# Design review: a minibinder for Culex quinquefasciatus putative salivary odorant binding protein 1

Target sequence: MKFLAATLLIFTVSSQIFDASGADQKPYDKQHWERTNQLCSRLLRTPQEARDLISQKKFDDDANEAMHCVIRCTGIVSGTYDGERGTVMEMMEVQAQGKTGFAEYRSAAEDCYGGFGPEDYGDDWCKKSYLYFKCDWKAWVQHVKKVE

Starting minibinder, 63 residues: SKEKSKKLRELLEEILEEYREFLNEVEANGDDDDDDDIEEFLRYILKKLEDKGFSIDDLRKLI

The site on this mosquito protein centred on a helix that presented Leu39 and Leu43 among the polar side chains of Arg35, Thr36, Gln38 and Arg42. A second helical stretch of the target contributed Arg72, Cys73, Ile76 and Val77. The three-helix binder covered the site mainly with its first two helices, while its C-terminal end reached the target's Leu43 and Arg72.

All structures and binding outcomes here came from computational prediction, and none was measured experimentally. Each mutant was made from the current lead, initially the starting design, and compared with it.

## The arginine-rich edge and the binder's C-terminus

Asp34Phe + Leu46Lys increased predicted affinity. In the binder's second helix, Asp34 had formed a salt bridge with target Arg35 but also sat near the like charge of target Glu34. Phenylalanine instead lay against the target's Arg35 and Gln38, plausibly trading mixed electrostatics for packing along their side chains. Position 46 made no lasting target contact as either residue. The pose shifted, with binder Ile63 reaching target Ile76 and binder Val26 and Ile38 leaving target Arg35. Neither substitution was tested alone, and both were carried forward.

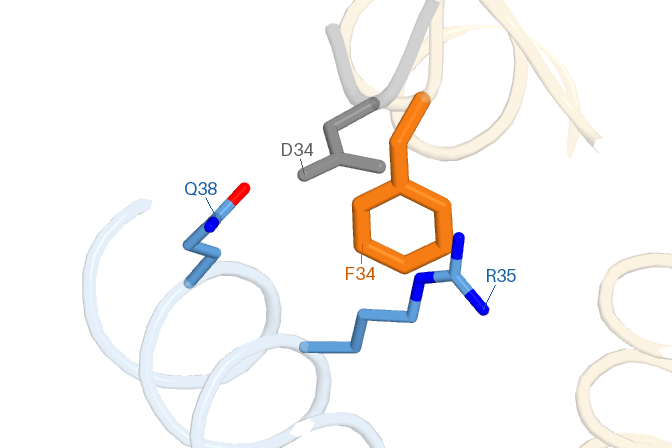
Asp34Phe beside target Arg35 and Gln38, with the old binder laid onto the new pose, the old side chain in gray, the new one in orange and target residues in blue. Each close-up shows one of several predicted models, with close polar atoms joined by dashes; the discussion ignores those that don't recur across predictions.

Leu23Trp + Asp31Gln + Arg60Trp had a strongly negative predicted effect. In the current lead, Leu23 of the first helix rested against target Tyr28, His32 and Arg35, while the loop residue Asp31 only grazed that arginine. Arg60, in the third helix, packed against target Leu43 and hydrogen-bonded to its backbone. The mutant could not be placed reliably on the target, so its contacts were unknown. Either tryptophan may have been too bulky, but the cause was not isolated, and the set was dropped.

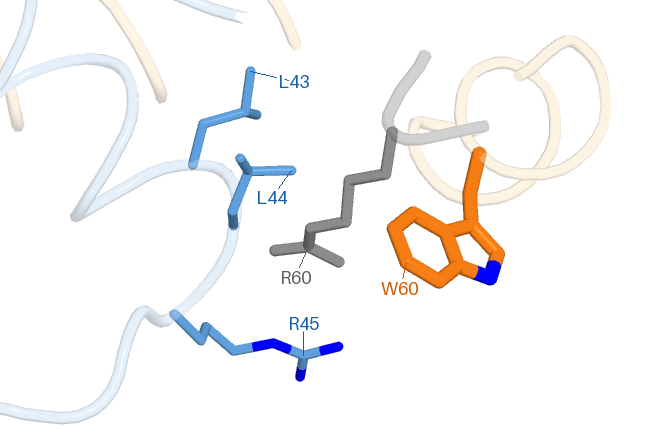
Arg60Trp near target Leu43, Leu44 and Arg45, with the mutant laid onto the earlier design's pose.

Asp35Gln + Ile63Trp was expected to be a much weaker binder and was not kept. Binder position 35 exchanged its salt bridge with target Arg42 for hydrogen bonds to that residue and Gln38. At the binder's end, tryptophan extended the packing from target Cys73 and Ile76 to Leu44, Cys69 and Arg72, but lost the backbone hydrogen bond to Arg72. The pose moved, giving binder Arg9 and Arg20 new contacts while separating binder Tyr19 from target Thr36. The broader packing apparently did not repay the lost charge pair or the displacement.

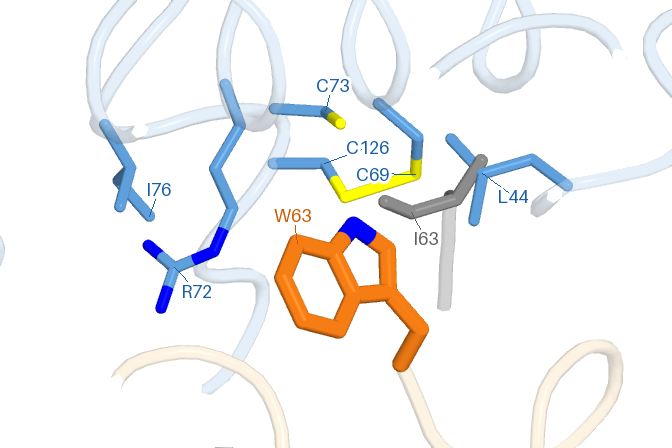
Ile63Trp among target Leu44, Cys69, Arg72, Cys73, Ile76 and Cys126, with the old binder laid onto the new pose.

## The flank facing the target's N-terminus

Glu40Gly decreased predicted affinity, leaving the current lead in place. The glutamate, in the binder's second helix, had touched target Met1 and hydrogen-bonded to its backbone, whereas glycine held no stable contact. Glycine also favors helices poorly, so a less stable helix may have mattered more than this peripheral interaction.

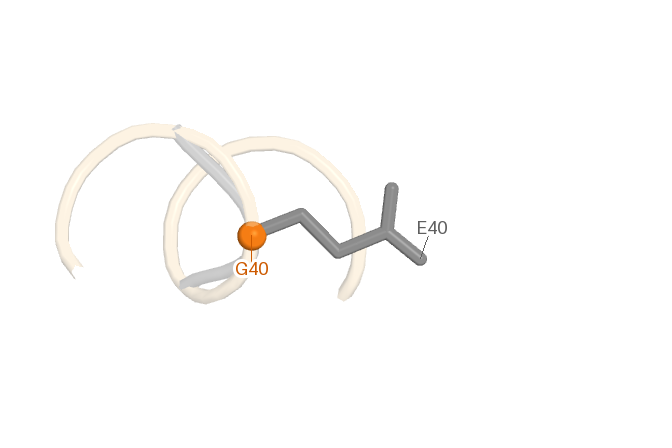
Glu40Gly, with the old binder laid onto the new pose and no target residue close enough to be drawn.

For Glu25Gln, the predicted effect was negative. Glu25, in the binder's first helix, had only brushed target Phe3, Ala6 and Thr7, and glutamine found no steady partner. Elsewhere, binder Ile38 lost its packing with target Gln38, as did binder Ile63 with target Ile76. Removing the charge may have acted indirectly, since the local contacts did not explain the result. Glutamate was retained.

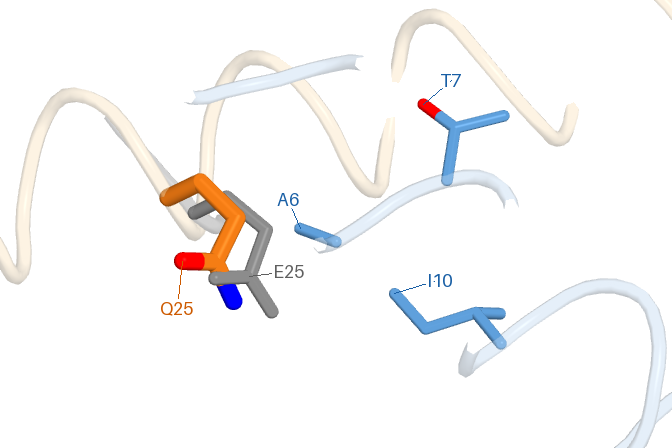
Glu25Gln with target Ala6, Thr7 and Ile10.

Glu25Ala + Glu40Ala + Leu62Ile lowered predicted affinity sharply and was discarded. Neither alanine kept the glutamates' contacts with the target's N-terminal segment. In the binder's third helix, Leu62 had made a backbone hydrogen bond to target Arg72, which isoleucine scarcely reached. As the pose shifted, target Ile76 lost binder Ile63 and met binder Leu16. Branching close to the backbone may have disturbed the helix end, though the alanines could also have contributed.

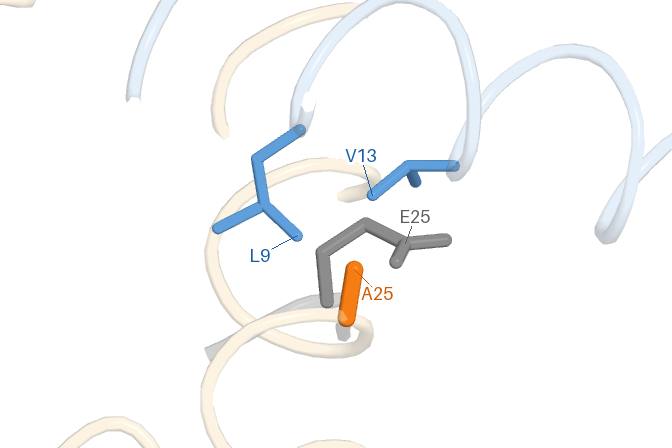
Glu25Ala with target Leu9 and Val13, the old binder laid onto the new pose.

Glu18Tyr + Glu40Tyr + Tyr44Ile was expected to give a weaker binder. Binder Glu18 and Tyr44 had lightly touched target Phe11 and Leu8, respectively, and binder Glu40 had engaged target Met1. None of the replacements made a persistent contact, so the new aromatic rings apparently found nothing to cover. The pose also changed, parting binder Leu23 from target Tyr28. The current lead stood.

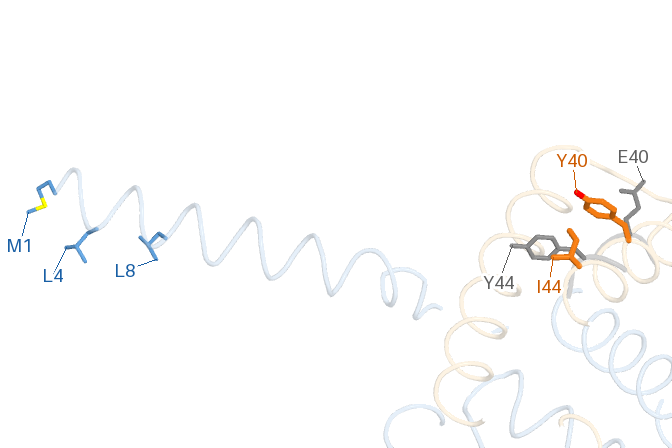
Glu40Tyr + Tyr44Ile with target Met1, Leu4 and Leu8.

## The nonpolar surface across the target's helices

Ile63Val caused a large decrease in predicted affinity and was rejected. Valine, shorter by just one carbon, still met target Cys73 but lost both the packing with target Ile76 and the backbone hydrogen bond to target Arg72. In the altered pose, binder Tyr19 lost its bond to the backbone of target Thr36, and binder Leu23 left target Tyr28. This single substitution suggested that isoleucine's reach helped to seat the whole binder.

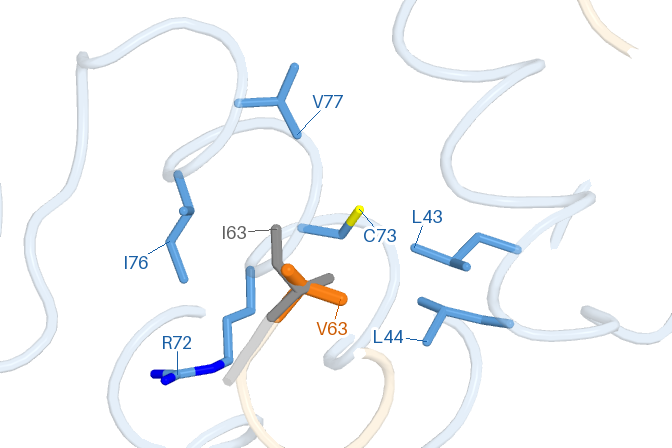
Ile63Val among target Leu43, Leu44, Arg72, Cys73, Ile76 and Val77.

The predicted effect of Phe22Leu + Leu23Ala was strongly negative. Binder Leu23 had lain against target Tyr28, His32 and Arg35, while its neighbor Phe22 had no consistent target contact at this stage. No dependable pose emerged for the mutant. Alanine probably removed useful packing, although losing the phenylalanine might also have loosened the binder's own fold. Neither substitution was kept.

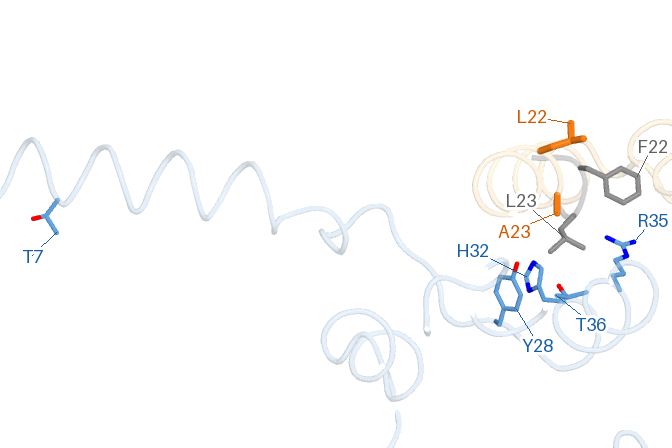
Phe22Leu + Leu23Ala with target Thr7, Tyr28, His32, Arg35 and Thr36.

Tyr19Met was expected to be a stronger binder and became the current lead. In the binder's first helix, methionine gave up tyrosine's hydrogen bonds and packing with target Thr36 but stayed against target Leu39 and Val77. Binder Arg20 gained hydrogen bonds to the backbone of target Ile76 and Val77, and binder Leu16 moved from Val77 to Ile76. Contacts from binder Leu23 to target Tyr28 and from binder Glu27 to target His32 disappeared. A flexible nonpolar side chain may have fitted this hydrophobic patch better than a rigid ring, letting the adjacent arginine engage.

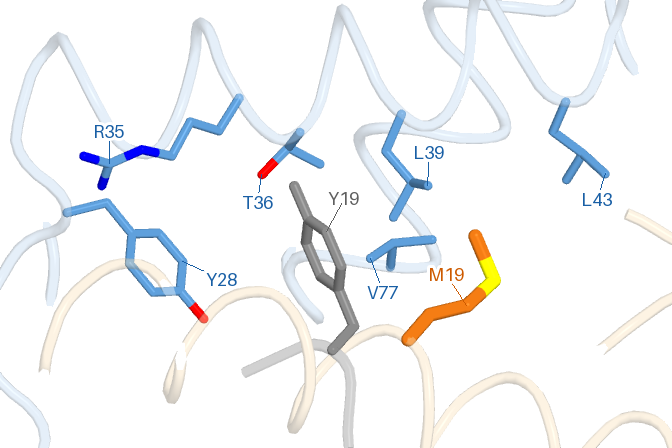
Tyr19Met with target Tyr28, Arg35, Thr36, Leu39, Leu43 and Val77.

Leu16Val + Glu18Asp + Glu40Arg had a positive predicted effect, and all three substitutions were carried forward. Valine preserved the contact with target Ile76. Binder positions 18 and 40, which by then packed against target Phe11 and Phe3, let go of them, and binder Phe22, Glu25 and Phe41 also left that N-terminal segment. In the shifted pose, binder Glu39 gained a salt bridge with target Arg42. No single substitution could be credited, but the N-terminal contacts appeared dispensable.

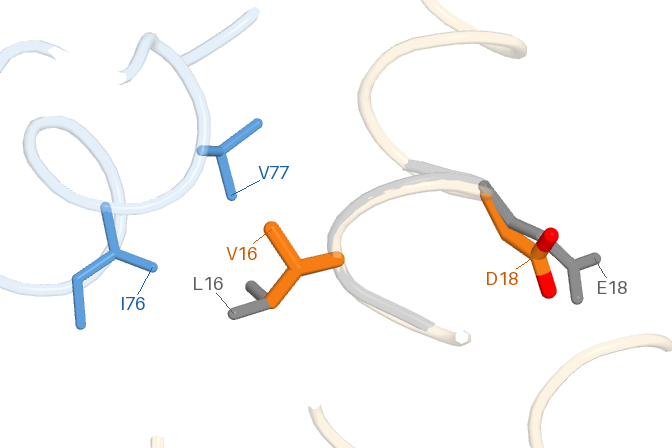
Leu16Val + Glu18Asp with target Ile76 and Val77, the old binder laid onto the new pose.

With Leu23Thr + Leu42Ile, predicted affinity decreased. Binder Leu23 had by then settled against target Arg35, Thr36 and Leu39. Threonine made backbone hydrogen bonds with target His32 and Arg35 but packed only against Thr36. In the second helix, Ile42 kept target Arg42 and lost target Leu43, and the salt bridge from binder Glu39 broke. The new polar contacts seemed a poor exchange for packing against the target's leucines, and the pair was dropped.

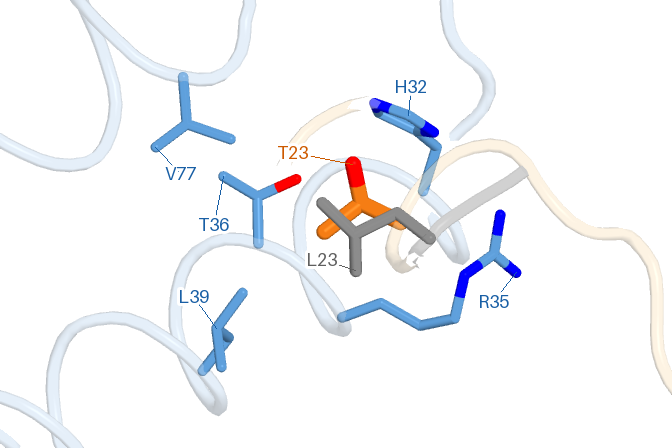
Leu23Thr with target His32, Arg35, Thr36, Leu39 and Val77.

## Around target Arg42 and Leu43

Asp35Glu left predicted affinity about the same and was not adopted. The longer acid kept the salt bridge with target Arg42, suggesting that charge mattered more than length here. A shift in pose brought binder Glu27 into a salt bridge with target Lys26 and against target His32, without evident benefit.

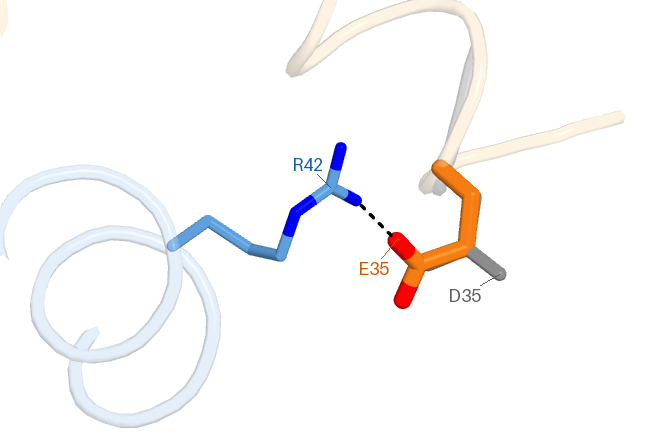
Asp35Glu beside target Arg42, with the old binder laid onto the new pose.

The predicted effect of Ile56Met was neutral. Isoleucine, in the binder's third helix, had packed against target Leu43, which methionine only skimmed. Other binder residues also covered that leucine, perhaps making the looser contact tolerable. The current lead kept isoleucine.

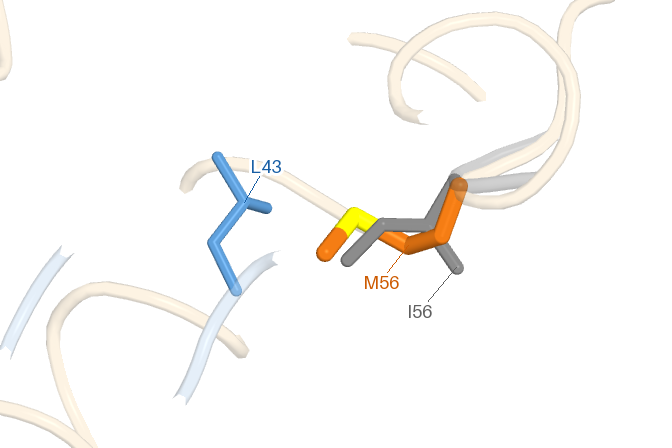
Ile56Met beside target Leu43.

Glu25Asp + Glu50Ala + Ile56Met was expected to bind about as well as the current lead, which it did not replace. Binder positions 25 and 50 had no sustained target contact before or after, and methionine again made only glancing contact with target Leu43. Unlike glutamine and alanine, aspartate preserved the charge at position 25, which may have been why it was tolerated.

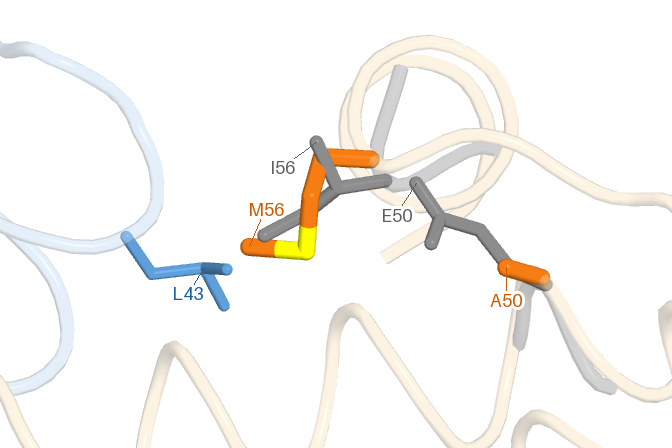
Glu50Ala + Ile56Met with target Leu43.

Lys7Arg + Asp35Glu + Asp36Glu made no appreciable difference to predicted affinity and was not retained. Every substitution conserved charge. Binder positions 7 and 36 remained without steady target partners, Glu35 maintained the pairing with target Arg42, and binder Glu27 again came against target His32.

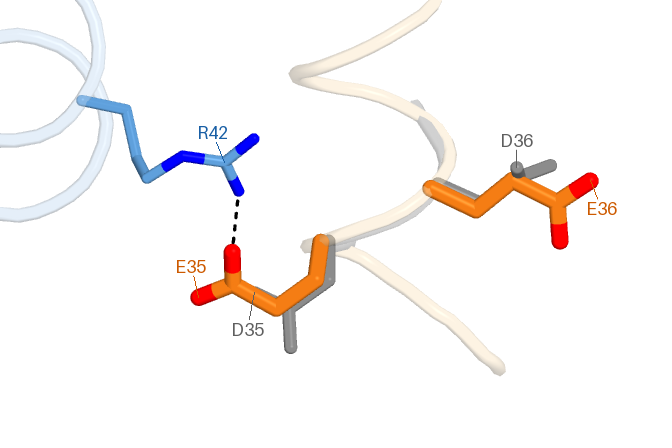
Asp35Glu + Asp36Glu with target Arg42.

## The whole interface

The best design carried Leu16Val + Glu18Asp + Tyr19Met + Asp34Phe + Glu40Arg + Leu46Lys. It was expected to be a much stronger binder than the starting design, and its interface was predicted with confidence.

Final sequence: SKEKSKKLRELLEEIVEDMREFLNEVEANGDDDFDDDIERFLRYIKKKLEDKGFSIDDLRKLI

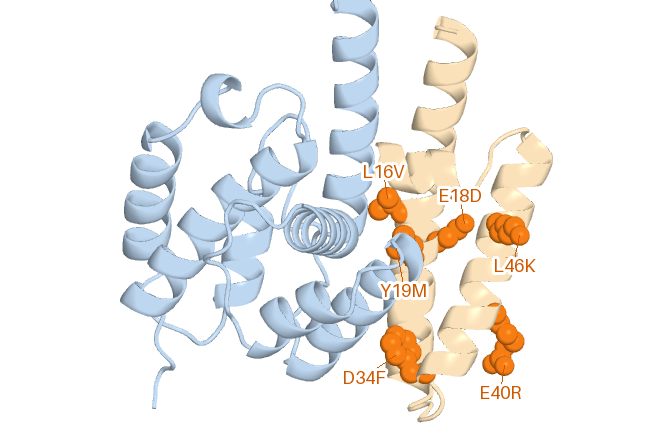
The final complex, with the target in pale blue, the binder in pale orange and side chains that differ from the start as orange spheres.

The predictions favored nonpolar cover for target Leu39 and Leu43, supplied by binder Met19, Leu23, Ile38 and Leu42 with support from Phe22, Phe41, Ile56 and Leu59. The clearest single-position preferences were methionine over tyrosine at binder position 19 and isoleucine over valine at 63. Around this core, the favored design placed the acids Asp35 and Glu39 against target Arg42, with glutamate serving equally at 35, and laid Phe34 along target Arg35 and Gln38. Binder Val16 covered target Ile76, while binder Arg20 hydrogen-bonded to the target backbone at Ile76 and Val77, and binder Arg60 did so at Leu43.

The predictions argued against shortening binder Ile63, putting glycine at position 40 or neutralizing position 25. Less certainly, because the evidence came from combined substitutions, they disfavored replacing binder Leu23 with a much larger, smaller or polar residue, removing the charge at 35, and using tryptophan at 60 or 63. They gave little reason to pursue contacts with the target's N-terminal segment.